Substitutions in a minibinder against a Bacteroidota GIN domain protein

A phenylalanine, lying on a strand close to several tyrosines, is the landmark of this binding site. It belongs to a putative auto-transporter adhesin head GIN domain-containing protein from Bacteroidota, possibly represented here by just one domain. All structures and binding effects below were predicted by computation, and none is an experimental finding.

Target sequence: MKKVFAILIIMAFFSCKKENMFDCFKGTGDIISKKIELAEFQTLYIEDKFDVNIFHDSIDFIEISAGENLIPSIIVENKNGTLSIRNDNKCNWTRSYRKLISLDVHTQNLNKIEIYGPSDIFFHDTLSVDTFYIDIRTGASSVYAKLDCNASYFRVHSGTGTFKLEGHTQFNYVYSIGYGFVYSHNFIATNCQVINNSTGDCFVYASDKLQVEYNSVGNIYYYGNPETIEILEQSTGKILAME

Starting binder: GDDDDDRLKLKFVVHDLRFEFRKKKKKEEKEKGSGLTPDEFHEEVERELEEFVSQYTLEELQEILAAVQ

A model of the two together, with the target as the first chain:
């Protein structure tokens, strides 16, 4: 009895490790969904590649839709108000393991998104908060955000990140380097501060004050007929009034 | 209310101070040639701004901003 039990334990342990190493050549399985209830969080930290859908809700939870063999490798951690999501799959180098993983994030009070990797973010509801931050730290991510806030911060720190923004704020801060593009002309702001160090363009709205800095070849297009325009440093990029 | 108005006023003041801090730091960067990447420069300005703003009240920050503009 002890020898058989020990063999079963060893086989279970070895099978688990072996399955993780050699499963790279299996398909991802049928698409299934897994719902995880969450404690309240305010920060979403995304690594790796996901399609992320943001919903406002009265409770906090996430629903993961992916091939059944991918689900165990999708790590969801919620600590100290930060929801962190990554893909620990050892097989991400294979074509079959690059298949789309969808995350439906239901949030009461999200006010910050940090993106490390080529995830795309789609707001399905307008989020209403005092202050909102979205940072594209690495990768080629697209963020389609809908917001009503008093202050907003949209920053591309590297790579080919894109923001497409709509809604309303009092103050909008736009920061872009590398090859970033920021489409913020449908995001209605009283004051806007733009730092464009990118080869890509920024489109912004300001009805009162526009402060711009540009240090690269990307243009700044502005809407809203601001009463005050302040400019710091010029390069080959242009600042162009739009209607 | 009044507290919400002061919070919004603080944000506008802080953003105007950021613009002035970047002017100053850009001049210093040209003189010293520190070799910071754009993102490193941005993070340094944000850190210094945060530290500076934490030392003063809204009224004091408004006075400082008026003096440097």
């Amino acid at each position: 009895m002890k020898k058989v039990f020990a063999i079963l334990i060893i086989m279970a342990f070895f099978s688990c490790k072996k399955e993780n190493m050699f499963d790279c050549f299996k398909g991802t399985g049928d698409i299934i969904s897994k719902k995880i209830e969450l404690a309240e969080f305010q920060t979403l930290y995304i690594e790796d590649k996901f399609d992320v859908n943001i919903f406002h809700d009265s409770i906090d939870f996430i629903e993961i839709s992916a091939g059944e063999n991918l689900i165990p490798s999708i790590i969801v951690e919620n600590k100290n108000g930060t929801l962190s999501i990554r893909n620990d799959n050892k097989c991400n180098w294979t074509r079959s393991y690059r298949k789309l993983i969808s995350l439906d994030v239901h949030t009461q009070n999200l006010n910050k998104i940090e993106i490390y990797g080529p995830s795309d973010i789609f707001f399905h509801d307008t989020l209403s908060v005092d202050t909102f931050y979205i940072d594209i730290r690495t990768g080629a991510s697209s963020v389609y955000a809908k917001l009503d806030c008093n202050a907003s911060y949209f920053r591309v720190h590297s790579g080919t990140g894109t923001f497409k923004l709509e809604g309303h704020t009092q103050f909008n801060y736009v920061y872009s380097i590398g090859y970033g593009f920021v489409y913020s002309h449908n995001f209605i702001a009283t004051n806007c501060q733009v730092i464009n160090n990118s080869t890509g363009d920024c489109f912004v709205y300001a009805s009162d004050k526009l402060q711009v800095e540009y240090n690269s070849v990307g243009n700044i297009y502005y809407y809203g007929n601001p009463e005050t325009i302040e400019i710091l440093e010029q390069s080959t990029g242009k600042i162009l009034a739009m209607e | 209310g009044d507290d919400d108005d002061d919070r919004l006023k603080l944000k506008f003041v802080v953003h105007d101070l950021r613009f002035e801090f970047r002017k100053k730091k850009k001049k210093e960067e040209k003189e010293k040639g520190s070799g910071l990447t754009p993102d490193e420069f941005h993070e340094e300005v944000e850190r210094e701004l945060e530290e500076f703003v934490s030392q003063y009240t809204l009224e004091e920050l408004q006075e400082i901003l008026a003096a440097v503009q």

The 69-residue binder met the target with two helices. Residues numbered above 100 are the target's, and the rest are the binder's. Each mutant was made from the best design so far, the parent, and was discarded unless it beat that parent.

Mutant 1 combined H to Y at position 15 with E to K at position 46. H15 had hydrogen bonded to Y153 and lain against F171, while E46 only grazed Y173. Versus the parent, this was predicted to be a much weaker binder. No reliable pose emerged, and the two substitutions could not be separated.

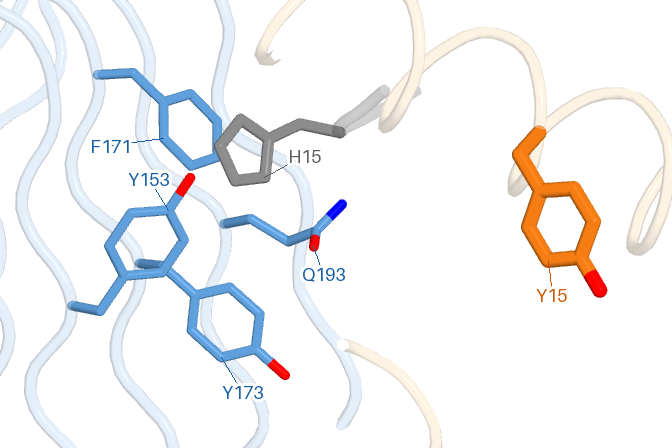
H to Y at position 15, overlaid on the parent's pose near Y153 and F171, with the old side chain gray, the new one orange and target residues blue. Only one of the repeated predictions is pictured each time, with dashes for its possible hydrogen bonds; the text counts only contacts that most of the models share.

Mutant 2 changed F to Y at position 19, where the ring had rested on Q211, E230 and L232. The substitution strongly disfavored modelled binding. The placement became uncertain, perhaps because the added hydroxyl had no room or no partner in that patch.

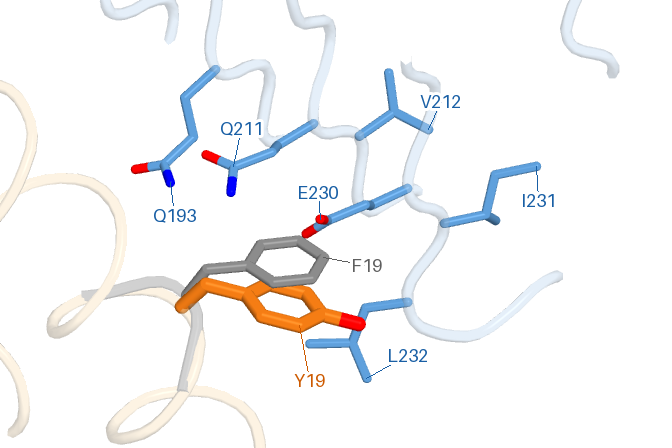
F to Y at position 19, overlaid on the parent's pose near Q211, E230 and L232.

Mutant 3 changed K to Y at position 30, which had hardly reached E233. With this substitution, the parent was expected to remain by far the better binder. There was no dependable pose. Losing a positive charge near a glutamate may have mattered, but so faint a contact did not explain the size of the drop.

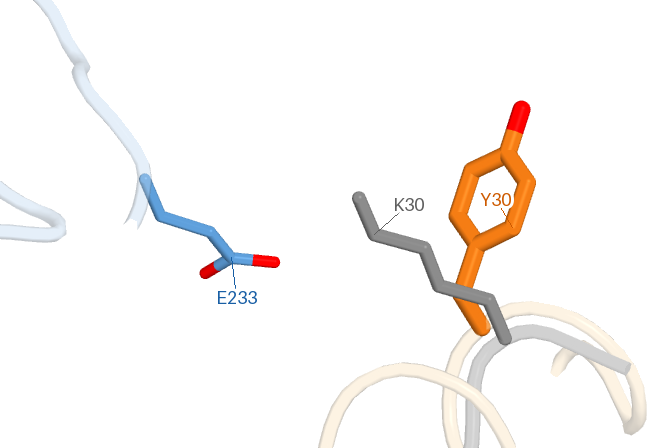
K to Y at position 30, overlaid on the parent's pose near E233.

Mutant 4 paired L to I at position 8 with K to R at position 11. L8 had touched Q170, while K11 had formed a salt bridge with D130, hydrogen bonded to T131 and leaned on A151. The pair impaired predicted binding and left the pose uncertain. Both substitutions preserved chemical character, so side-chain shape may have mattered at either position.

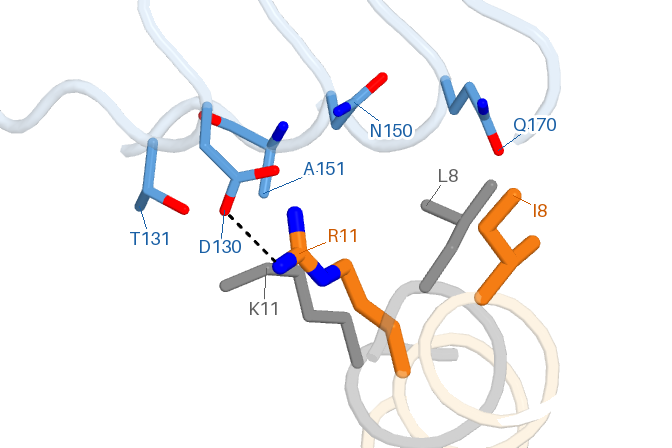
L to I at position 8 and K to R at position 11, near D130, T131, A151 and Q170.

Mutant 5 carried K to Y at position 26 and D to E at position 39. K26 had made salt bridges with E213 and E233, and D39 had hydrogen bonded to H157 and Y175. Against the parent, it was computed to be the weaker binder by a wide margin, with no trustworthy pose. Removing the lysine's charge or lengthening the acid could each have been responsible.

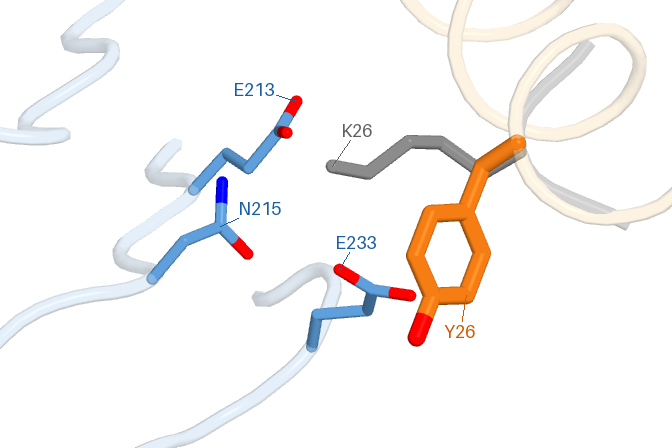
K to Y at position 26, overlaid on the parent's pose near E213 and E233.

Mutant 6 changed R to T at position 18, where the arginine had lain against Y173. This disfavored predicted binding, and the model could not settle on a placement. Threonine was probably too short to reach the ring, and its branched side chain also suits a helix less well.

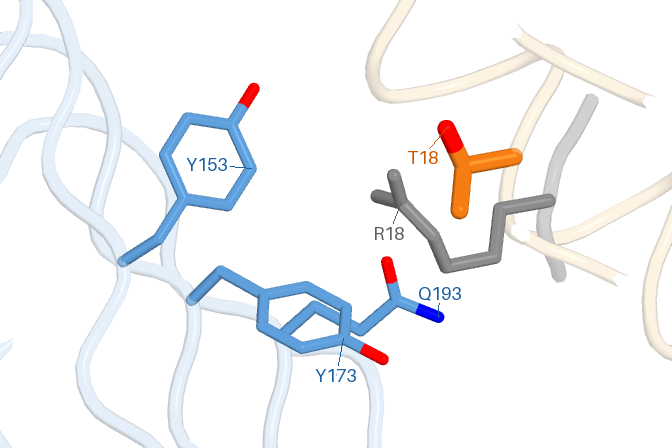
R to T at position 18, near Y153, Y173 and Q193.

Mutant 7 changed D to F at position 39, the second-helix residue that had bonded to H157 and Y175 and touched I177. The parent was predicted to stay far ahead. No convincing pose was found. Phenylalanine cannot make those side-chain hydrogen bonds, and its bulk may have been a further burden.

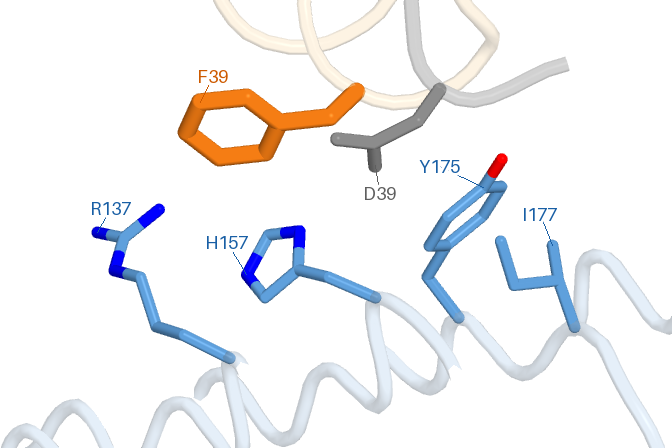
D to F at position 39, near H157, Y175 and I177.

Mutant 8 changed F to Y at position 12, which had nestled against Q170, F171 and N191. The substitution badly impaired modelled binding and gave no reliable pose. As at position 19, a single hydroxyl was enough, which suggested a close fit around the plain ring.

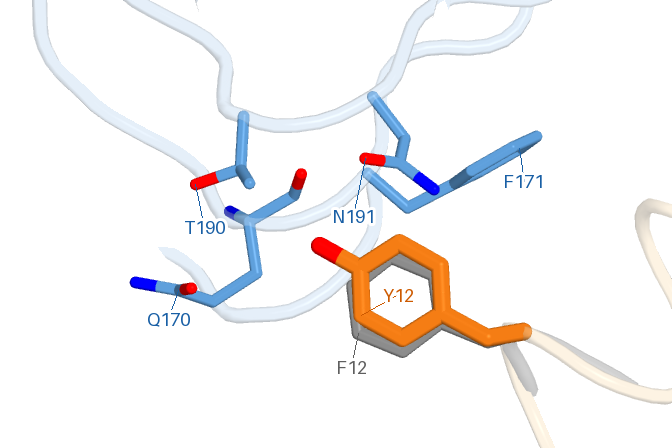
F to Y at position 12, overlaid on the parent's pose near Q170, F171 and N191.

Mutant 9 combined K to H at position 11 with H to F at position 15. K11 had engaged D130, T131 and A151, and H15 had contacted Y153, F171 and Q193. This was predicted to be a much stronger binder and became the parent. H11 hydrogen bonded to D130 and reached F171, while F15 spread across Y153, F171, N172, Y173 and Q193. Better coverage of the aromatic patch probably outweighed the lost salt bridge, though neither substitution could take sole credit.

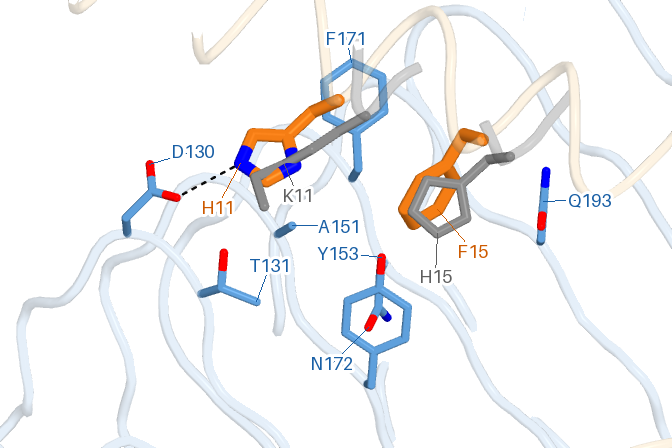
K to H at position 11 and H to F at position 15, near D130, Y153 and F171.

Mutant 10 changed E to H at position 43, which had formed a salt bridge with R137. The substitution disfavored computed binding. H43 managed a hydrogen bond to R137, but the charge pairing was gone, as was the bond from D16 to Q211. The arginine apparently preferred an acidic partner.

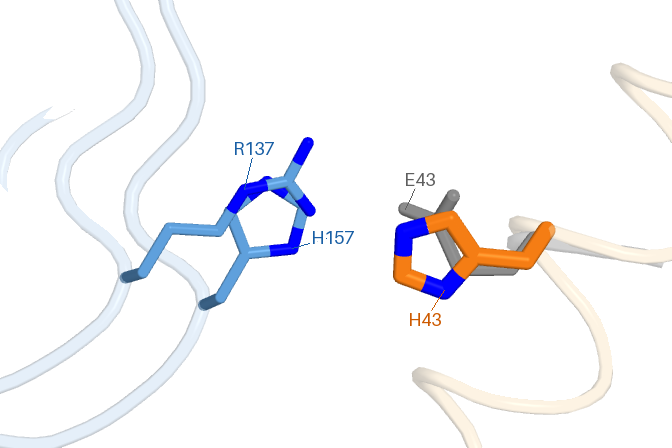
E to H at position 43, near R137 and H157.

Mutant 11 paired F to Y at position 15 with K to M at position 23. F15 had covered the patch around F171, and K23 had touched L232. The parent was expected to be much the better binder. M23 still touched L232, whereas Y15 left Y153 and Y173 and hydrogen bonded to the backbone of C192. That shift made tyrosine the likelier cause, although it was never tested alone.

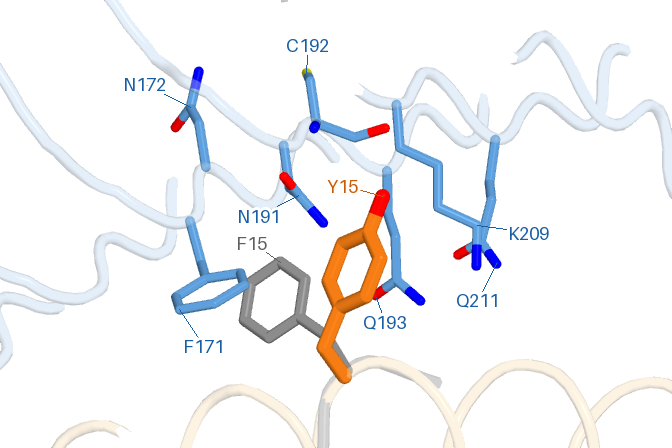
F to Y at position 15, near F171, C192 and Q193.

Mutant 12 changed F to V at position 15, replacing the ring that had lain over Y153, F171 and Y173. This severely impaired predicted binding, and the pose became unreliable. Being nonpolar was evidently not enough, probably because valine was too short to fill the space.

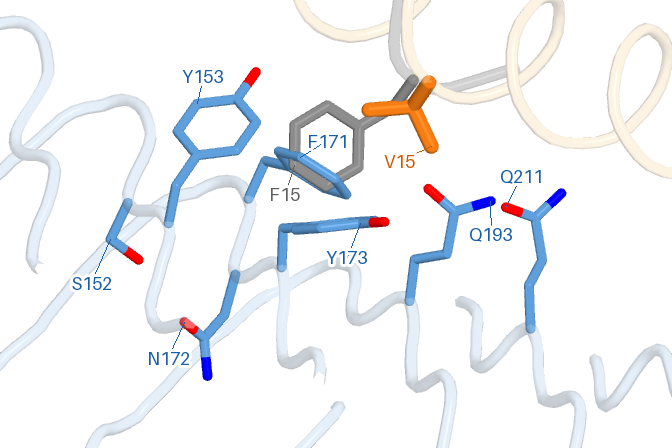
F to V at position 15, near Y153, F171 and Y173.

Mutant 13 changed F to M at position 15, again replacing the ring on that aromatic patch. Versus the parent, it was modelled as the stronger binder and was carried forward. M15 kept F171 and Q193 and reached N191, K209 and Q211, while H11 traded its bond to D130 for bonds to T131 and Y153. A long, flexible, nonpolar chain seemed to fit better than a rigid ring.

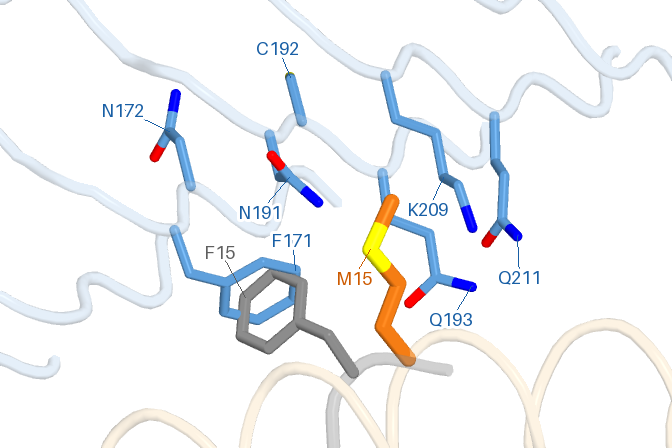
F to M at position 15, near F171, N191, K209 and Q211.

Mutant 14 carried M to H at position 15 and H to N at position 42. M15 had lain between F171 and Q211, and H42 had rested on Y175. Together they strongly disfavored predicted binding. H15 gained a hydrogen bond to Q211 and N42 one to Y173, but H11 lost its bonds to T131 and Y153. A polar ring at position 15 was a plausible cause, though it was not isolated.

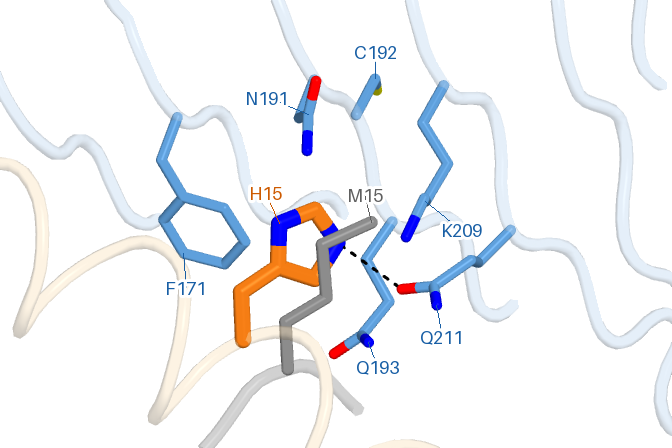
M to H at position 15, near F171, Q193 and Q211.

Mutant 15 combined R to P at position 18 with E to R at position 46. R18 had leaned on Y173 and hydrogen bonded to Q193, while E46 only brushed Y173. The parent was computed to remain far better, and the mutant had no dependable pose. Proline likely disrupted the first helix, but the charge reversal may also have contributed.

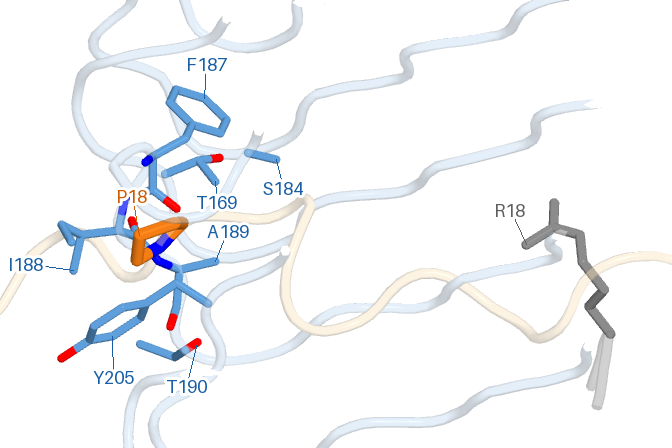
R to P at position 18, overlaid on the parent's pose, with target residues including F187, I188 and T190.

Mutant 16 changed H to K at position 11, restoring the starting residue. H11 had bonded to T131 and Y153 and sat against A151 and F171. The reversal impaired predicted binding. K11 touched only A151 and did not recover its salt bridge with D130. At least alongside M15, histidine seemed better because it offered both a ring and hydrogen bonds.

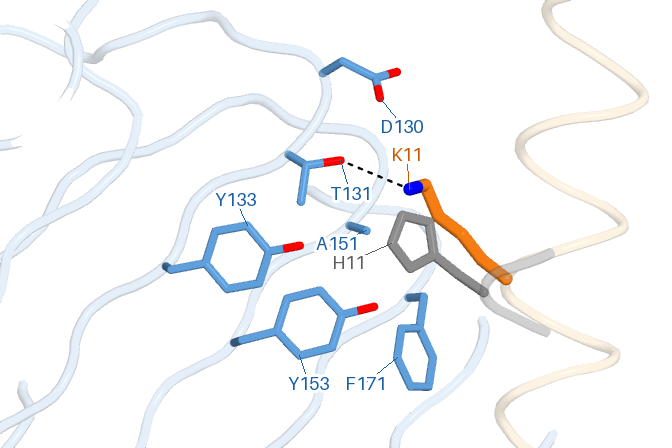
H to K at position 11, near T131, A151, Y153 and F171.

Mutant 17 paired D to A at position 4 with H to N at position 42. D4 had sat close to the likewise negative D130, and H42 had rested on Y175. This was predicted to be the stronger binder and became the parent. A4 scarcely met D130, N42 stayed on Y175, and P38 picked up N197. Relief of charge repulsion was a reasonable explanation, but neither substitution was tested alone. Since N42 was tolerated here, H15 looked the likelier problem in mutant 14.

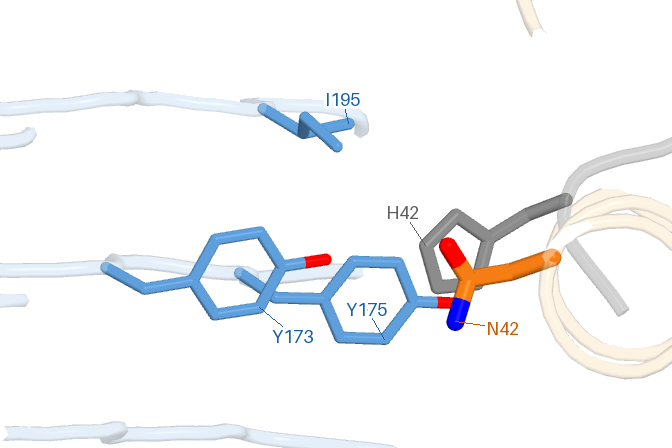
H to N at position 42, near Y173, Y175 and I195.

Mutant 18 carried L to Y at position 8 and F to K at position 19. L8 had touched N150 and Q170, and F19 had covered Q211, E230, I231 and L232. The pair strongly disfavored modelled binding. Y8 lost N150, and K19 formed a salt bridge with E230 but gave up Q211 and I231. K23 and K26 also left L232. The new charge pair apparently could not repay the lost packing, though the blame could not be divided.

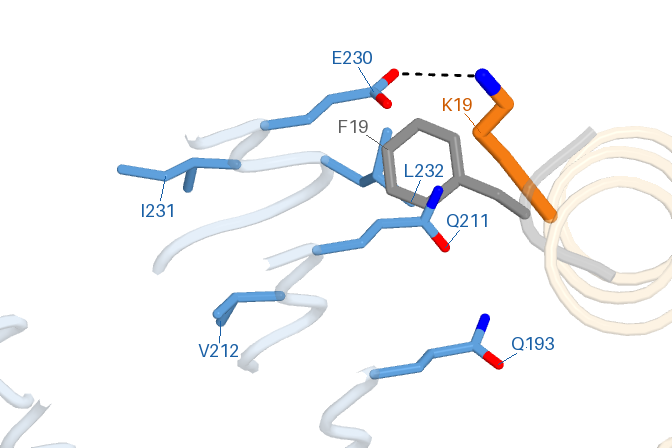
F to K at position 19, near Q211, E230, I231 and L232.

The best design was mutant 17, predicted to bind far better than the start and with a confidently modelled interface. It kept D to A at position 4, K to H at position 11, H to M at position 15 and H to N at position 42.

Final binder: GDDADDRLKLHFVVMDLRFEFRKKKKKEEKEKGSGLTPDEFNEEVERELEEFVSQYTLEELQEILAAVQ

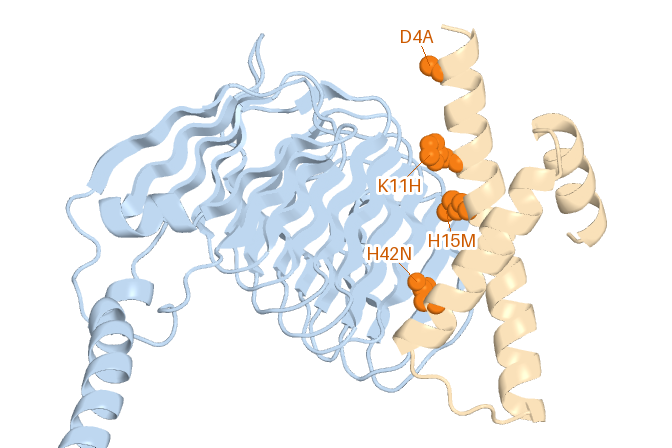
The final complex, with the target pale blue, the binder pale orange and the side chains that differ from the start as orange spheres.

For this target, the predictions favored a first helix that fitted closely around F171. That meant histidine at position 11, phenylalanine at 12, and a long nonpolar side chain at 15, where methionine did best. Further along, they favored arginine at 18 against Y173 and phenylalanine at 19 against L232. The final interface also paired R7 with D130, D16 with K209, and R22 and K26 with E213, although those pairs were not tested individually. On the second helix, the models preferred aspartate at 39 beside Y175 and glutamate at 43 for R137.

The predictions argued against tyrosine at 12, 19 or 30, valine at 15, threonine at 18 and phenylalanine at 39. Less certainly, because they were tested in pairs, the things to avoid included polar rings at 15, proline within the first helix and an acid at 4 near D130.